# Substitutions in a minibinder against a DUF3800 domain-containing protein

The target was a DUF3800 domain-containing protein from Paraburkholderia.

Target sequence: MSHPESPNGLNIFVDESGTFVLSNRKSAFCVVAAYVIPDRQLNEVADLISALRADSGAGAETKLRDLAEDSYGAFLGSLGRLGGLAFAVAVDVGLHRSEQVEHHRNMQARKIRENVPKMLYEEGRAALASLADGIETLPLQLYTQLVCQVGLFHTILTKAPLYFVQRDPSALSAFRWRID

Starting binder: KSIEIEIPYSVFARSGRPADERYLAALALAFRVIKSKRSGESSTEIADAVLDFLSPERKDPPFDVEDDD

Folding the sequences together gives this model.
Amino acid sequence: MSHPESPNGLNIFVDESGTFVLSNRKSAFCVVAAYVIPDRQLNEVADLISALRADSGAGAETKLRDLAEDSYGAFLGSLGRLGGLAFAVAVDVGLHRSEQVEHHRNMQARKIRENVPKMLYEEGRAALASLADGIETLPLQLYTQLVCQVGLFHTILTKAPLYFVQRDPSALSAFRWRID
Amino acid sequence: KSIEIEIPYSVFARSGRPADERYLAALALAFRVIKSKRSGESSTEIADAVLDFLSPERKDPPFDVEDDD
């Protein structure tokens, strides 16, 4: 007789580094990464991270991206064997002028507003219009961060279901975003 | 500050226009994250309204179902 199963789900741990400050420097990278771990593997991954931190001799707050290259590569290999995924998006903020970013922000808000009449219900139309207004008022530094995060989240939402539907379909019951 | 948001799989599997809804969900979620980190309080209502509207618990489609490929 099998025991009742707890609900499964995907835990999406988002980690960002670098800065989203617009700059005229030739090279400045901002990276957003995520680690996607089903509920059932959380304890095993936590043990893996604890072992890596103990082996490195670093403090309790050592970030995974600060590990030596070999240790980080071993972590990614072990994550994959446990059925997890890793995603990353990088933006070279030094390549973009503030006028280009401002134009992109305004066009994004405009494209969102073009979809307002397509919503069937007033509640949805109001929510979408408010989102467009909110995005259009973001300072450009925050808008750059938004674009990077949208790229990451959209990639996860597109690719994680394709991966897990065949390997652990119950993991798709919920997406739990854990952002630090 | 930890943020936990649950989006059920059926949001991504809704027939008709899943890519547009998926992109909108990603956009709303990213906006919520930025507002939550900057304000430190519940200034996330705009994004939450969009995410709630996309919730699978709503049985009606959010957009007109006429095909625009």
């Amino acid at each position: 007789m099998s025991h009742p199963e707890s609900p499964n789900g995907l835990n999406i741990f988002v980690d960002e580094s670098g800065t989203f400050v617009l700059s005229n420097r030739k090279s400045a990278f901002c990276v957003v990464a995520a680690y996607v771990i089903p509920d059932r593997q959380l304890n095993e991954v936590a043990d893996l991270i604890s072992a890596l931190r103990a082996d490195s001799g670093a403090g309790a707050e050592t970030k995974l991206r600060d590990l030596a290259e070999d240790s980080y590569g071993a972590f990614l290999g072990s994550l994959g064997r446990l059925g997890g995924l890793a995603f990353a998006v990088a933006v070279d903020v030094g390549l973009h002028r503030s006028e280009q970013v401002e134009h992109h922000r305004n066009m994004q808000a405009r494209k969102i507003r073009e979809n307002v009449p397509k919503m069937l219900y007033e509640e949805g139309r109001a929510a979408l219009a408010s989102l467009a207004d909110g995005i259009e008022t973001l300072p450009l530094q925050l808008y750059t961060q938004l674009v990077c995060q949208v790229g990451l989240f959209h990639t996860i939402l597109t690719k994680a279901p394709l991966y897990f539907v065949q390997r652990d379909p119950s993991a798709l019951s919920a997406f739990r975003w854990r952002i630090d | 500050k930890s943020i936990e948001i649950e989006i059920p799989y059926s949001v991504f599997a809704r027939s008709g226009r899943p890519a547009d809804e998926r992109y909108l969900a990603a956009l709303a979620l990213a906006f919520r994250v930025i507002k939550s980190k900057r304000s430190g309080e519940s200034s996330t209502e705009i994004a939450d309204a969009v995410l709630d509207f996309l919730s699978p618990e709503r049985k009606d489609p959010p957009f007109d179902v006429e095909d625009d490929d």

All structures and effects described here were computed, and none was measured by experiment.

## 1. D20L/E57M/D60E/D64A

In the starting binder, Asp20 and Glu57 had no steady target contact. Asp60 hydrogen-bonded to target Tyr121, while Asp64 touched Leu120 and made a backbone hydrogen bond with Lys118. The four substitutions likely favored complex formation, and this variant became the parent for the next.

Met57 lay against target Met119, Gly124 and Leu128, and the longer Glu60 hydrogen-bonded to the backbone of Leu120 and Tyr121. Leu20 and Ala64 made no lasting contact. Added nonpolar burial and a better hold on the target loop plausibly helped, though no substitution was isolated.

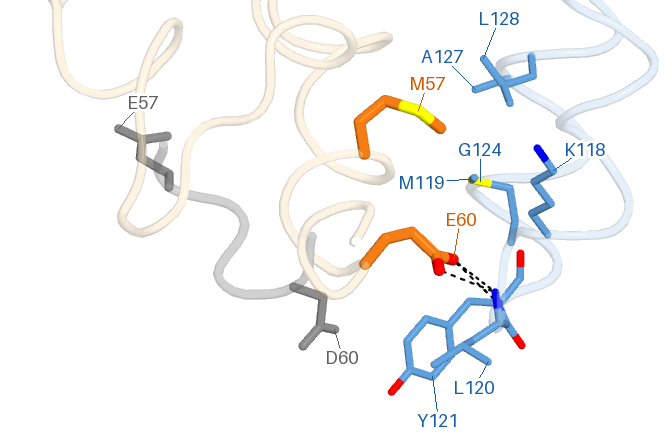
D60E and E57M beside target Met119, Leu120, Tyr121 and Leu128, with old side chains gray, new ones orange and target residues blue. The close-ups each come from a single predicted structure, whose polar contacts are dashed; the text follows the consensus of the predictions, so the two can differ.

## 2. A30H

Ala30, in the binder's first helix, sat against target Gln149, Val150 and Phe153. The A30H form was predicted to perform far worse than the parent. No reliable complex emerged, so the new contacts were unknown, but an imidazole ring probably could not fit where a methyl group had let the helices approach closely.

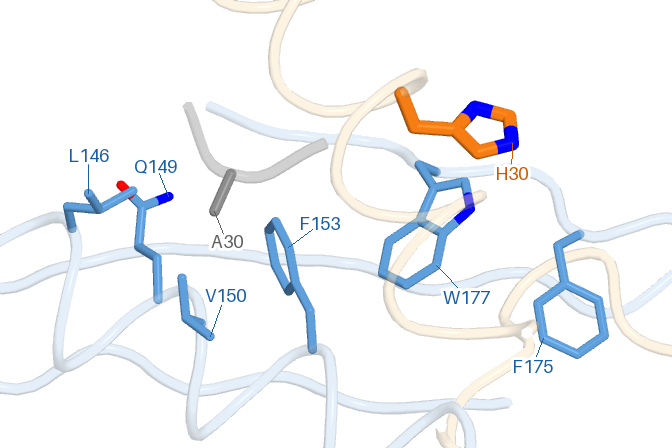
A30H overlaid on the parent's pose, near target Gln149, Val150 and Phe153.

## 3. E4K/P8E/E60K

On the binder's strand, Glu4 formed a salt bridge with target Arg178, and Pro8 grazed Ser173 and Ala174. Glu60 held the target backbone at Leu120 and Tyr121. This variant's predicted binding was far weaker than the parent's, with no dependable pose. Either charge reversal could have broken a polar contact, and Lys4 may also have repelled Arg178.

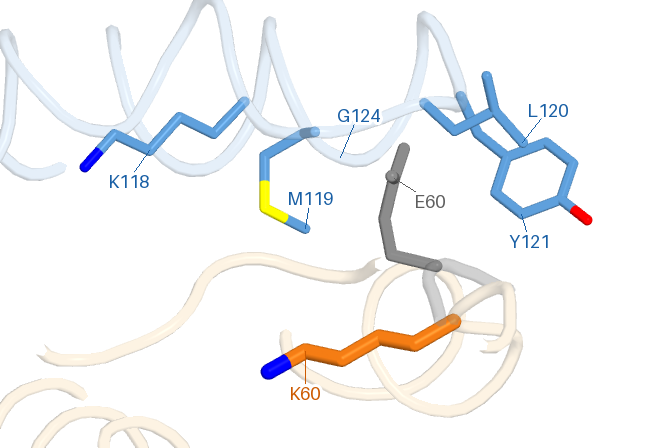
E60K beside target Met119, Leu120 and Tyr121.

## 4. D67K

Asp67, in the binder's tail, had no steady partner on the target. With D67K, the binder was predicted to bind about as strongly as the parent, which was retained. Lys67 found no partner either, suggesting that charge mattered little there.

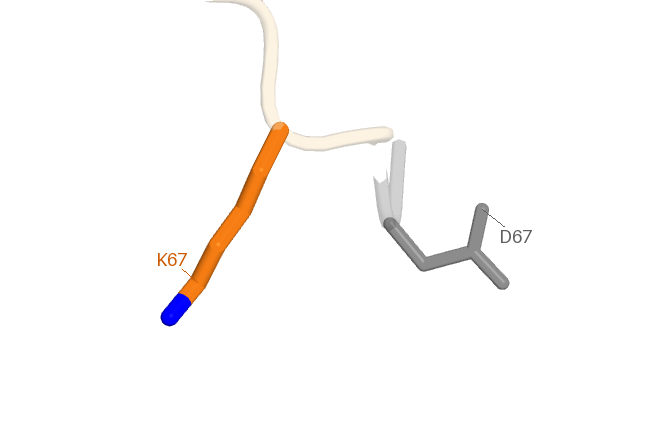
D67K, with no target residue near enough to be drawn.

## 5. Y9W/L20N/E60Q/D68Q

Binder loop residue Tyr9 rested on target Pro161 and Phe175, and Glu60 held the loop around Leu120. Leu20 had no steady contact, and Asp68 brushed target Lys111. The substitutions likely left complex formation about unchanged and were not kept.

Trp9 preserved both aromatic packing contacts, and Gln60 hydrogen-bonded to the target backbone at Lys118 and Leu120. Asn20 and Gln68 stayed free. Hydrogen bonding may therefore have mattered more than negative charge at position 60.

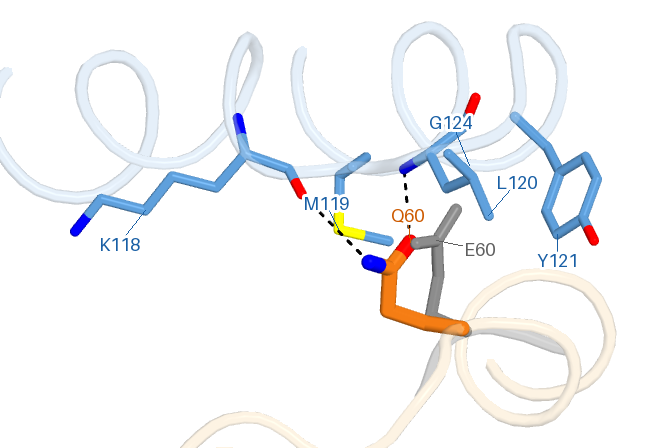
E60Q near target Lys118, Met119 and Leu120.

## 6. K1F/Y23Q/A26L/F31L

Binder Lys1 grazed target Ile179 and Asp180. In the first helix, Tyr23 hydrogen-bonded to target Gln108 and touched Val150 and His154, Ala26 faced Phe153 and His154, and Phe31 covered Leu131, Gly134, Ile135 and Leu138. In the prediction, this form performed far worse than the parent and could not be placed reliably. Leu26 may have crowded a tight spot, while losing two aromatic rings probably reduced packing.

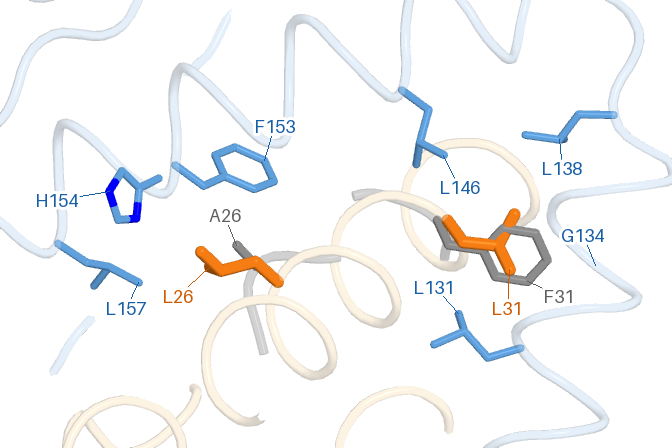
F31L and A26L among target Leu131, Leu138, Phe153 and His154.

## 7. I5W/F12Y/A19H

Binder Ile5 paired its backbone with target Trp177, Phe12 nestled against Leu157, Phe175 and Trp177, and Ala19 scarcely reached His154. Computed binding was far weaker than the parent's. Without a trustworthy pose the cause stayed open, although a bulky Trp5 could have disturbed strand pairing, or the Tyr12 hydroxyl could have been buried without a partner.

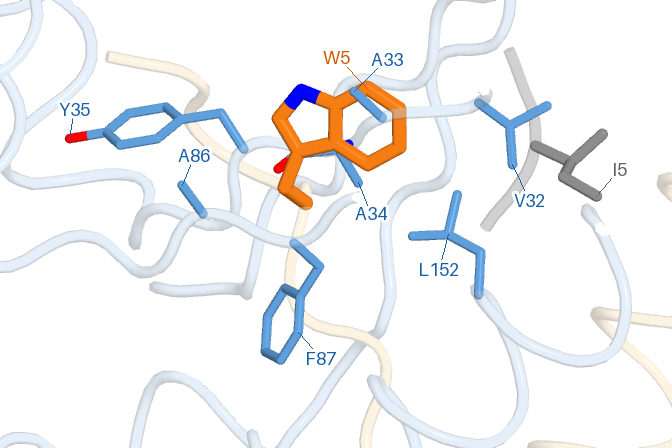
I5W overlaid on the parent's pose, near target Val32, Tyr35, Phe87 and Leu152.

## 8. I5K/R22T/E60M

Binder Ile5 paired with target Trp177, Arg22 touched Leu157 and hydrogen-bonded to Thr158, and Glu60 held Leu120 and Tyr121. This binder was predicted to bind far more weakly than the parent, and its placement was uncertain. Methionine could not have reproduced glutamate's side-chain hydrogen bonds, and a charge at position 5 or a shorter residue at 22 may have added to the loss.

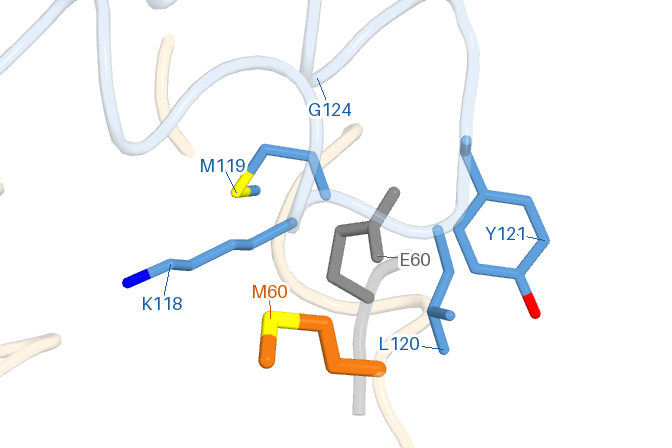
E60M beside target Met119, Leu120 and Tyr121.

## 9. E4L/Y9R/L29K/V33S

Binder Glu4 paired with target Arg178, and Tyr9 lay on Pro161 and Phe175. From the first helix, Leu29 met target Phe153 and Trp177, and Val33 met Ile179. These substitutions likely disfavored complex formation by a wide margin. No credible pose was found, perhaps because a salt bridge was removed while three packing residues became charged or polar.

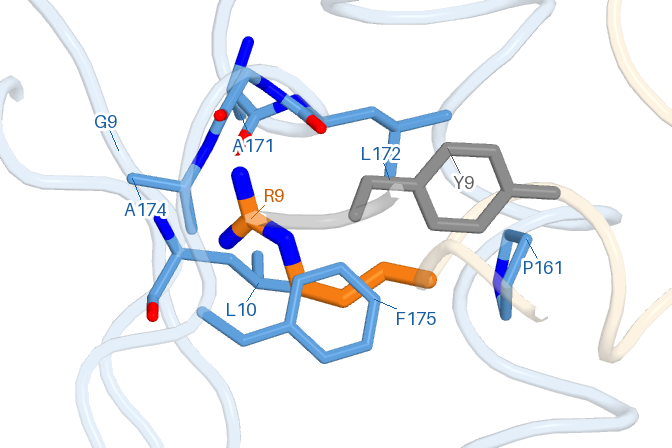
Y9R overlaid on the parent's pose, near target Pro161, Leu172 and Phe175.

## 10. P56I

Pro56, in the binder's second helix, touched target Glu123. The P56I form was predicted to perform better than the parent and replaced it.

Ile56 kept that contact and also reached target Ala127. The larger nonpolar side chain probably covered the target helix better, and removing proline may have steadied the binder's own helix. Elsewhere, binder Tyr9 gained a backbone hydrogen bond with target Ser173, while Tyr23 lost its bond to Gln108.

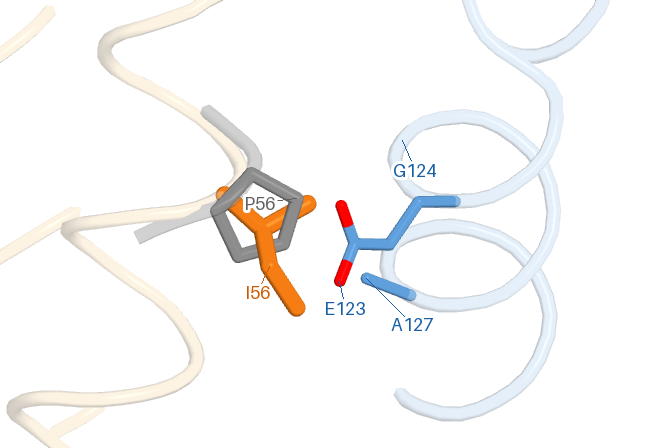
P56I beside target Glu123, Gly124 and Ala127.

## 11. Y9L/V33I/E60K

Binder Tyr9 now contacted target Pro161, Leu172, Ser173 and Phe175. Val33 touched Ile179, and Glu60 engaged Met119 through Tyr121. This variant's modelled binding was far weaker than the parent's.

Leu9 lost target Pro161 and Ser173, and Lys60 retained only a backbone hydrogen bond to Tyr121. Ile33 added contact with Phe153, but the losses in the two binder loops probably outweighed any benefit.

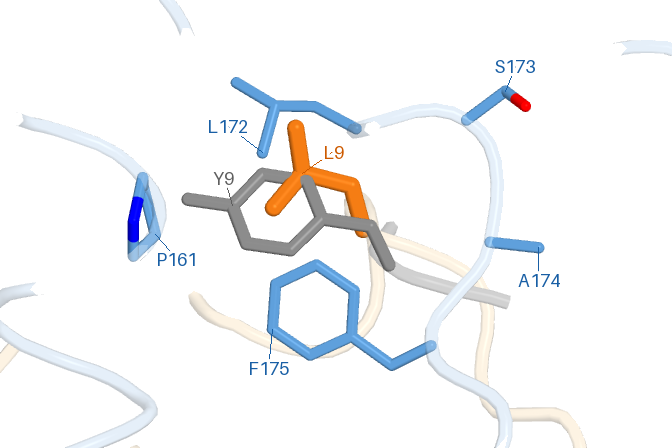
Y9L near target Pro161, Leu172, Ser173 and Phe175.

## 12. A13Y/R38Q/A47E

Binder Ala13, in a loop, and Ala47, in the second helix, had no steady target contact. Arg38 lay against target Pro139 and Leu142. This binder was predicted to bind more strongly than the parent and was carried forward.

Tyr13 settled against target Leu157, Pro161 and Phe175 and hydrogen-bonded to the Leu157 backbone. Gln38 kept arginine's contacts, and Glu47 made none. Tyrosine, which can both cover a nonpolar patch and donate a hydrogen bond, was the likeliest contributor, although it was not tested alone.

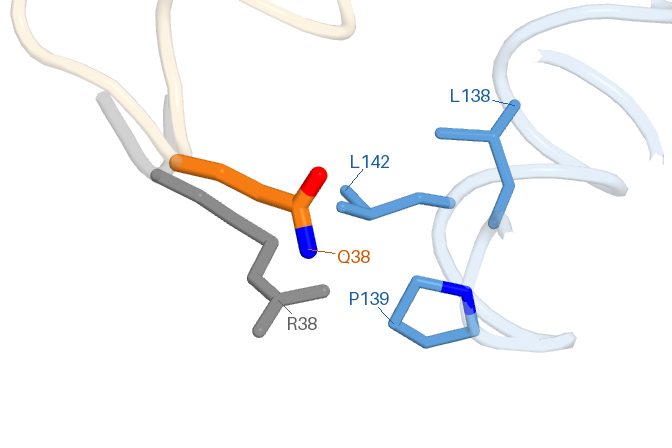
R38Q beside target Leu138, Pro139 and Leu142.

## 13. R22Y/A30E/V33I/I56V

Binder Arg22 by now only skimmed target His154, Leu157 and Thr158. Ala30 faced Gln149, Val150 and Phe153, Val33 touched Ile179, and Ile56 met Glu123 and Ala127. The substitutions likely disfavored complex formation heavily, leaving no reliable pose. Burying a larger, charged residue at position 30 was a plausible cause, consistent with A30H, but the other substitutions could have contributed.

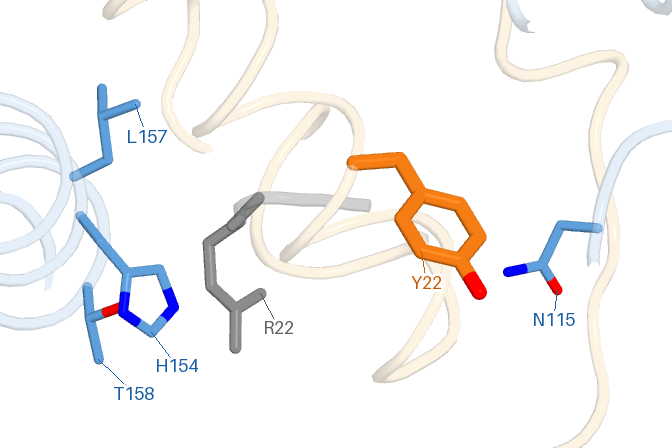
R22Y overlaid on the parent's pose, near target His154, Leu157 and Thr158.

## 14. L27M/A30Y/F31W/K59R

Binder Leu27 reached target Ile112, Leu131, Ile135, Leu146 and Val150. Nearby, Ala30 occupied its site by Val150 and Phe31 covered the patch around Ile135, while Lys59 formed a salt bridge with Glu123. This form performed far worse than the parent in the prediction.

Tyr30 contacted target Leu146, Gln149 and Phe153, but Met27 kept only Val150, and Trp31 lost Ile135. Arg59 preserved the salt bridge. Binder Ala26 and Ile34 also lost contacts, suggesting that the added bulk displaced the first helix.

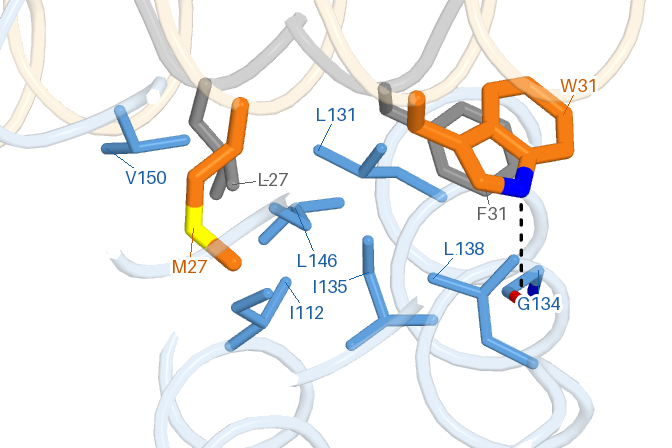
F31W and L27M among target Ile112, Leu131, Ile135 and Val150.

## 15. P8D/F12I/A30R/F63V

Binder Pro8 lightly touched target Ser173 and Ala174, Phe12 lay on Leu157 and Phe175, Ala30 faced Gln149, Val150 and Phe153, and Phe63 met Met119. Predicted binding was far weaker than the parent's, with no convincing complex. Arginine was probably too large for position 30, though the loss of two aromatic rings could also have mattered.

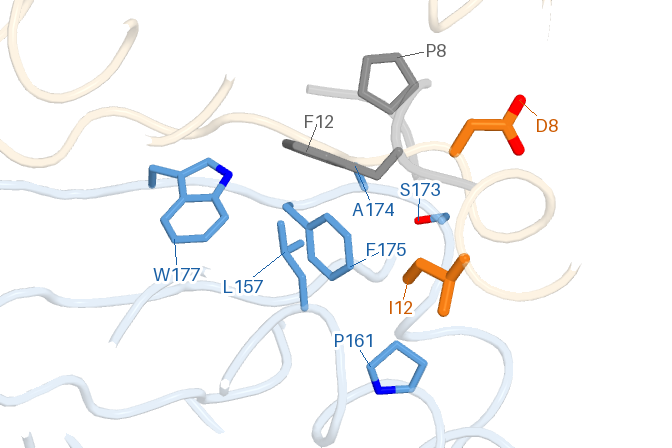
F12I and P8D overlaid on the parent's pose, near target Leu157, Ser173, Ala174 and Phe175.

## 16. E6P/F31Y/I56M/E60A

Binder Glu6 touched target Ala174 and formed a salt bridge with Arg176. Phe31 covered the patch that included Leu138, Ile56 met Glu123 and Ala127, and Glu60 held Leu120 and Tyr121. This binder was expected to bind far more weakly than the parent.

Pro6 lost the salt bridge, Tyr31 lost Leu138, Met56 lost Ala127, and Ala60 touched only Met119. Binder Tyr9 also lost its backbone bond with target Ser173, possibly because proline distorted the strand. The cost could not be assigned to one substitution.

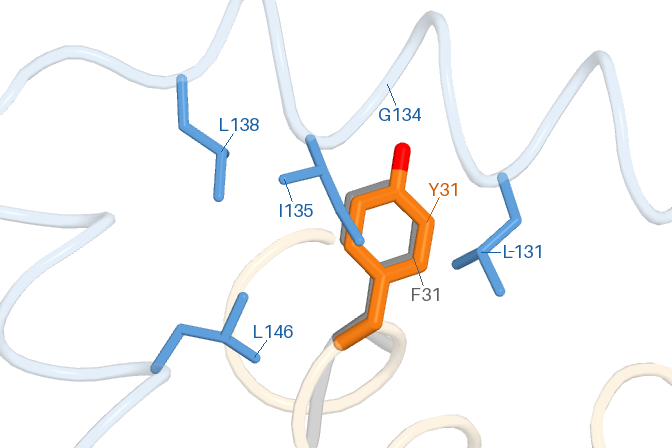
F31Y near target Leu131, Gly134, Ile135 and Leu138.

## The final design and what the predictions favor

Variant 12 was the best overall, with predicted binding far stronger than that of the starting binder. It carried A13Y/D20L/R38Q/A47E/P56I/E57M/D60E/D64A.

Final binder: KSIEIEIPYSVFYRSGRPALERYLAALALAFRVIKSKQSGESSTEIEDAVLDFLSIMRKEPPFAVEDDD

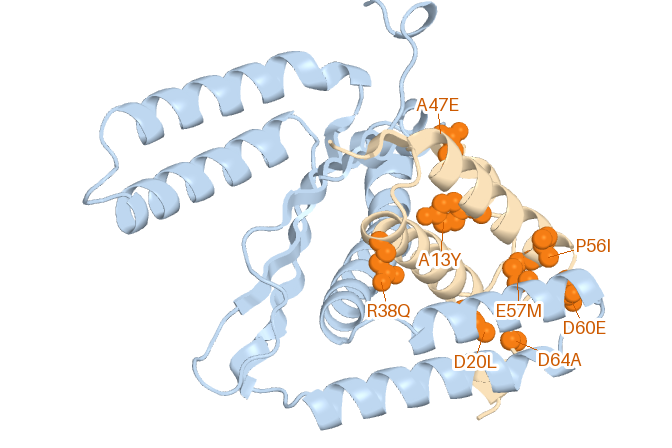
The final complex, with the target pale blue, the binder pale orange and side chains that differ from the start as orange spheres.

The predictions favor a binder strand whose backbone pairs with target Ser173 through Ile179, with Glu4 and Glu6 facing target Arg178 and Arg176. Aromatic residues at binder positions 9, 12 and 13 cover the patch formed by target Leu157, Pro161 and Phe175. The first helix fits with alanine at 30, and probably at 26, surrounded by nonpolar residues at 27, 29, 31, 33 and 34. Binder Ile56 and Met57 suit the target helix around Ala127 and Leu128, and position 60 appears to need glutamate or glutamine to hydrogen-bond with the target backbone near Leu120.

The clearest thing to avoid is bulk at position 30. Evidence from combined substitutions also argues against proline at 6, charges at nonpolar contact sites, and lysine or nonpolar residues at 60.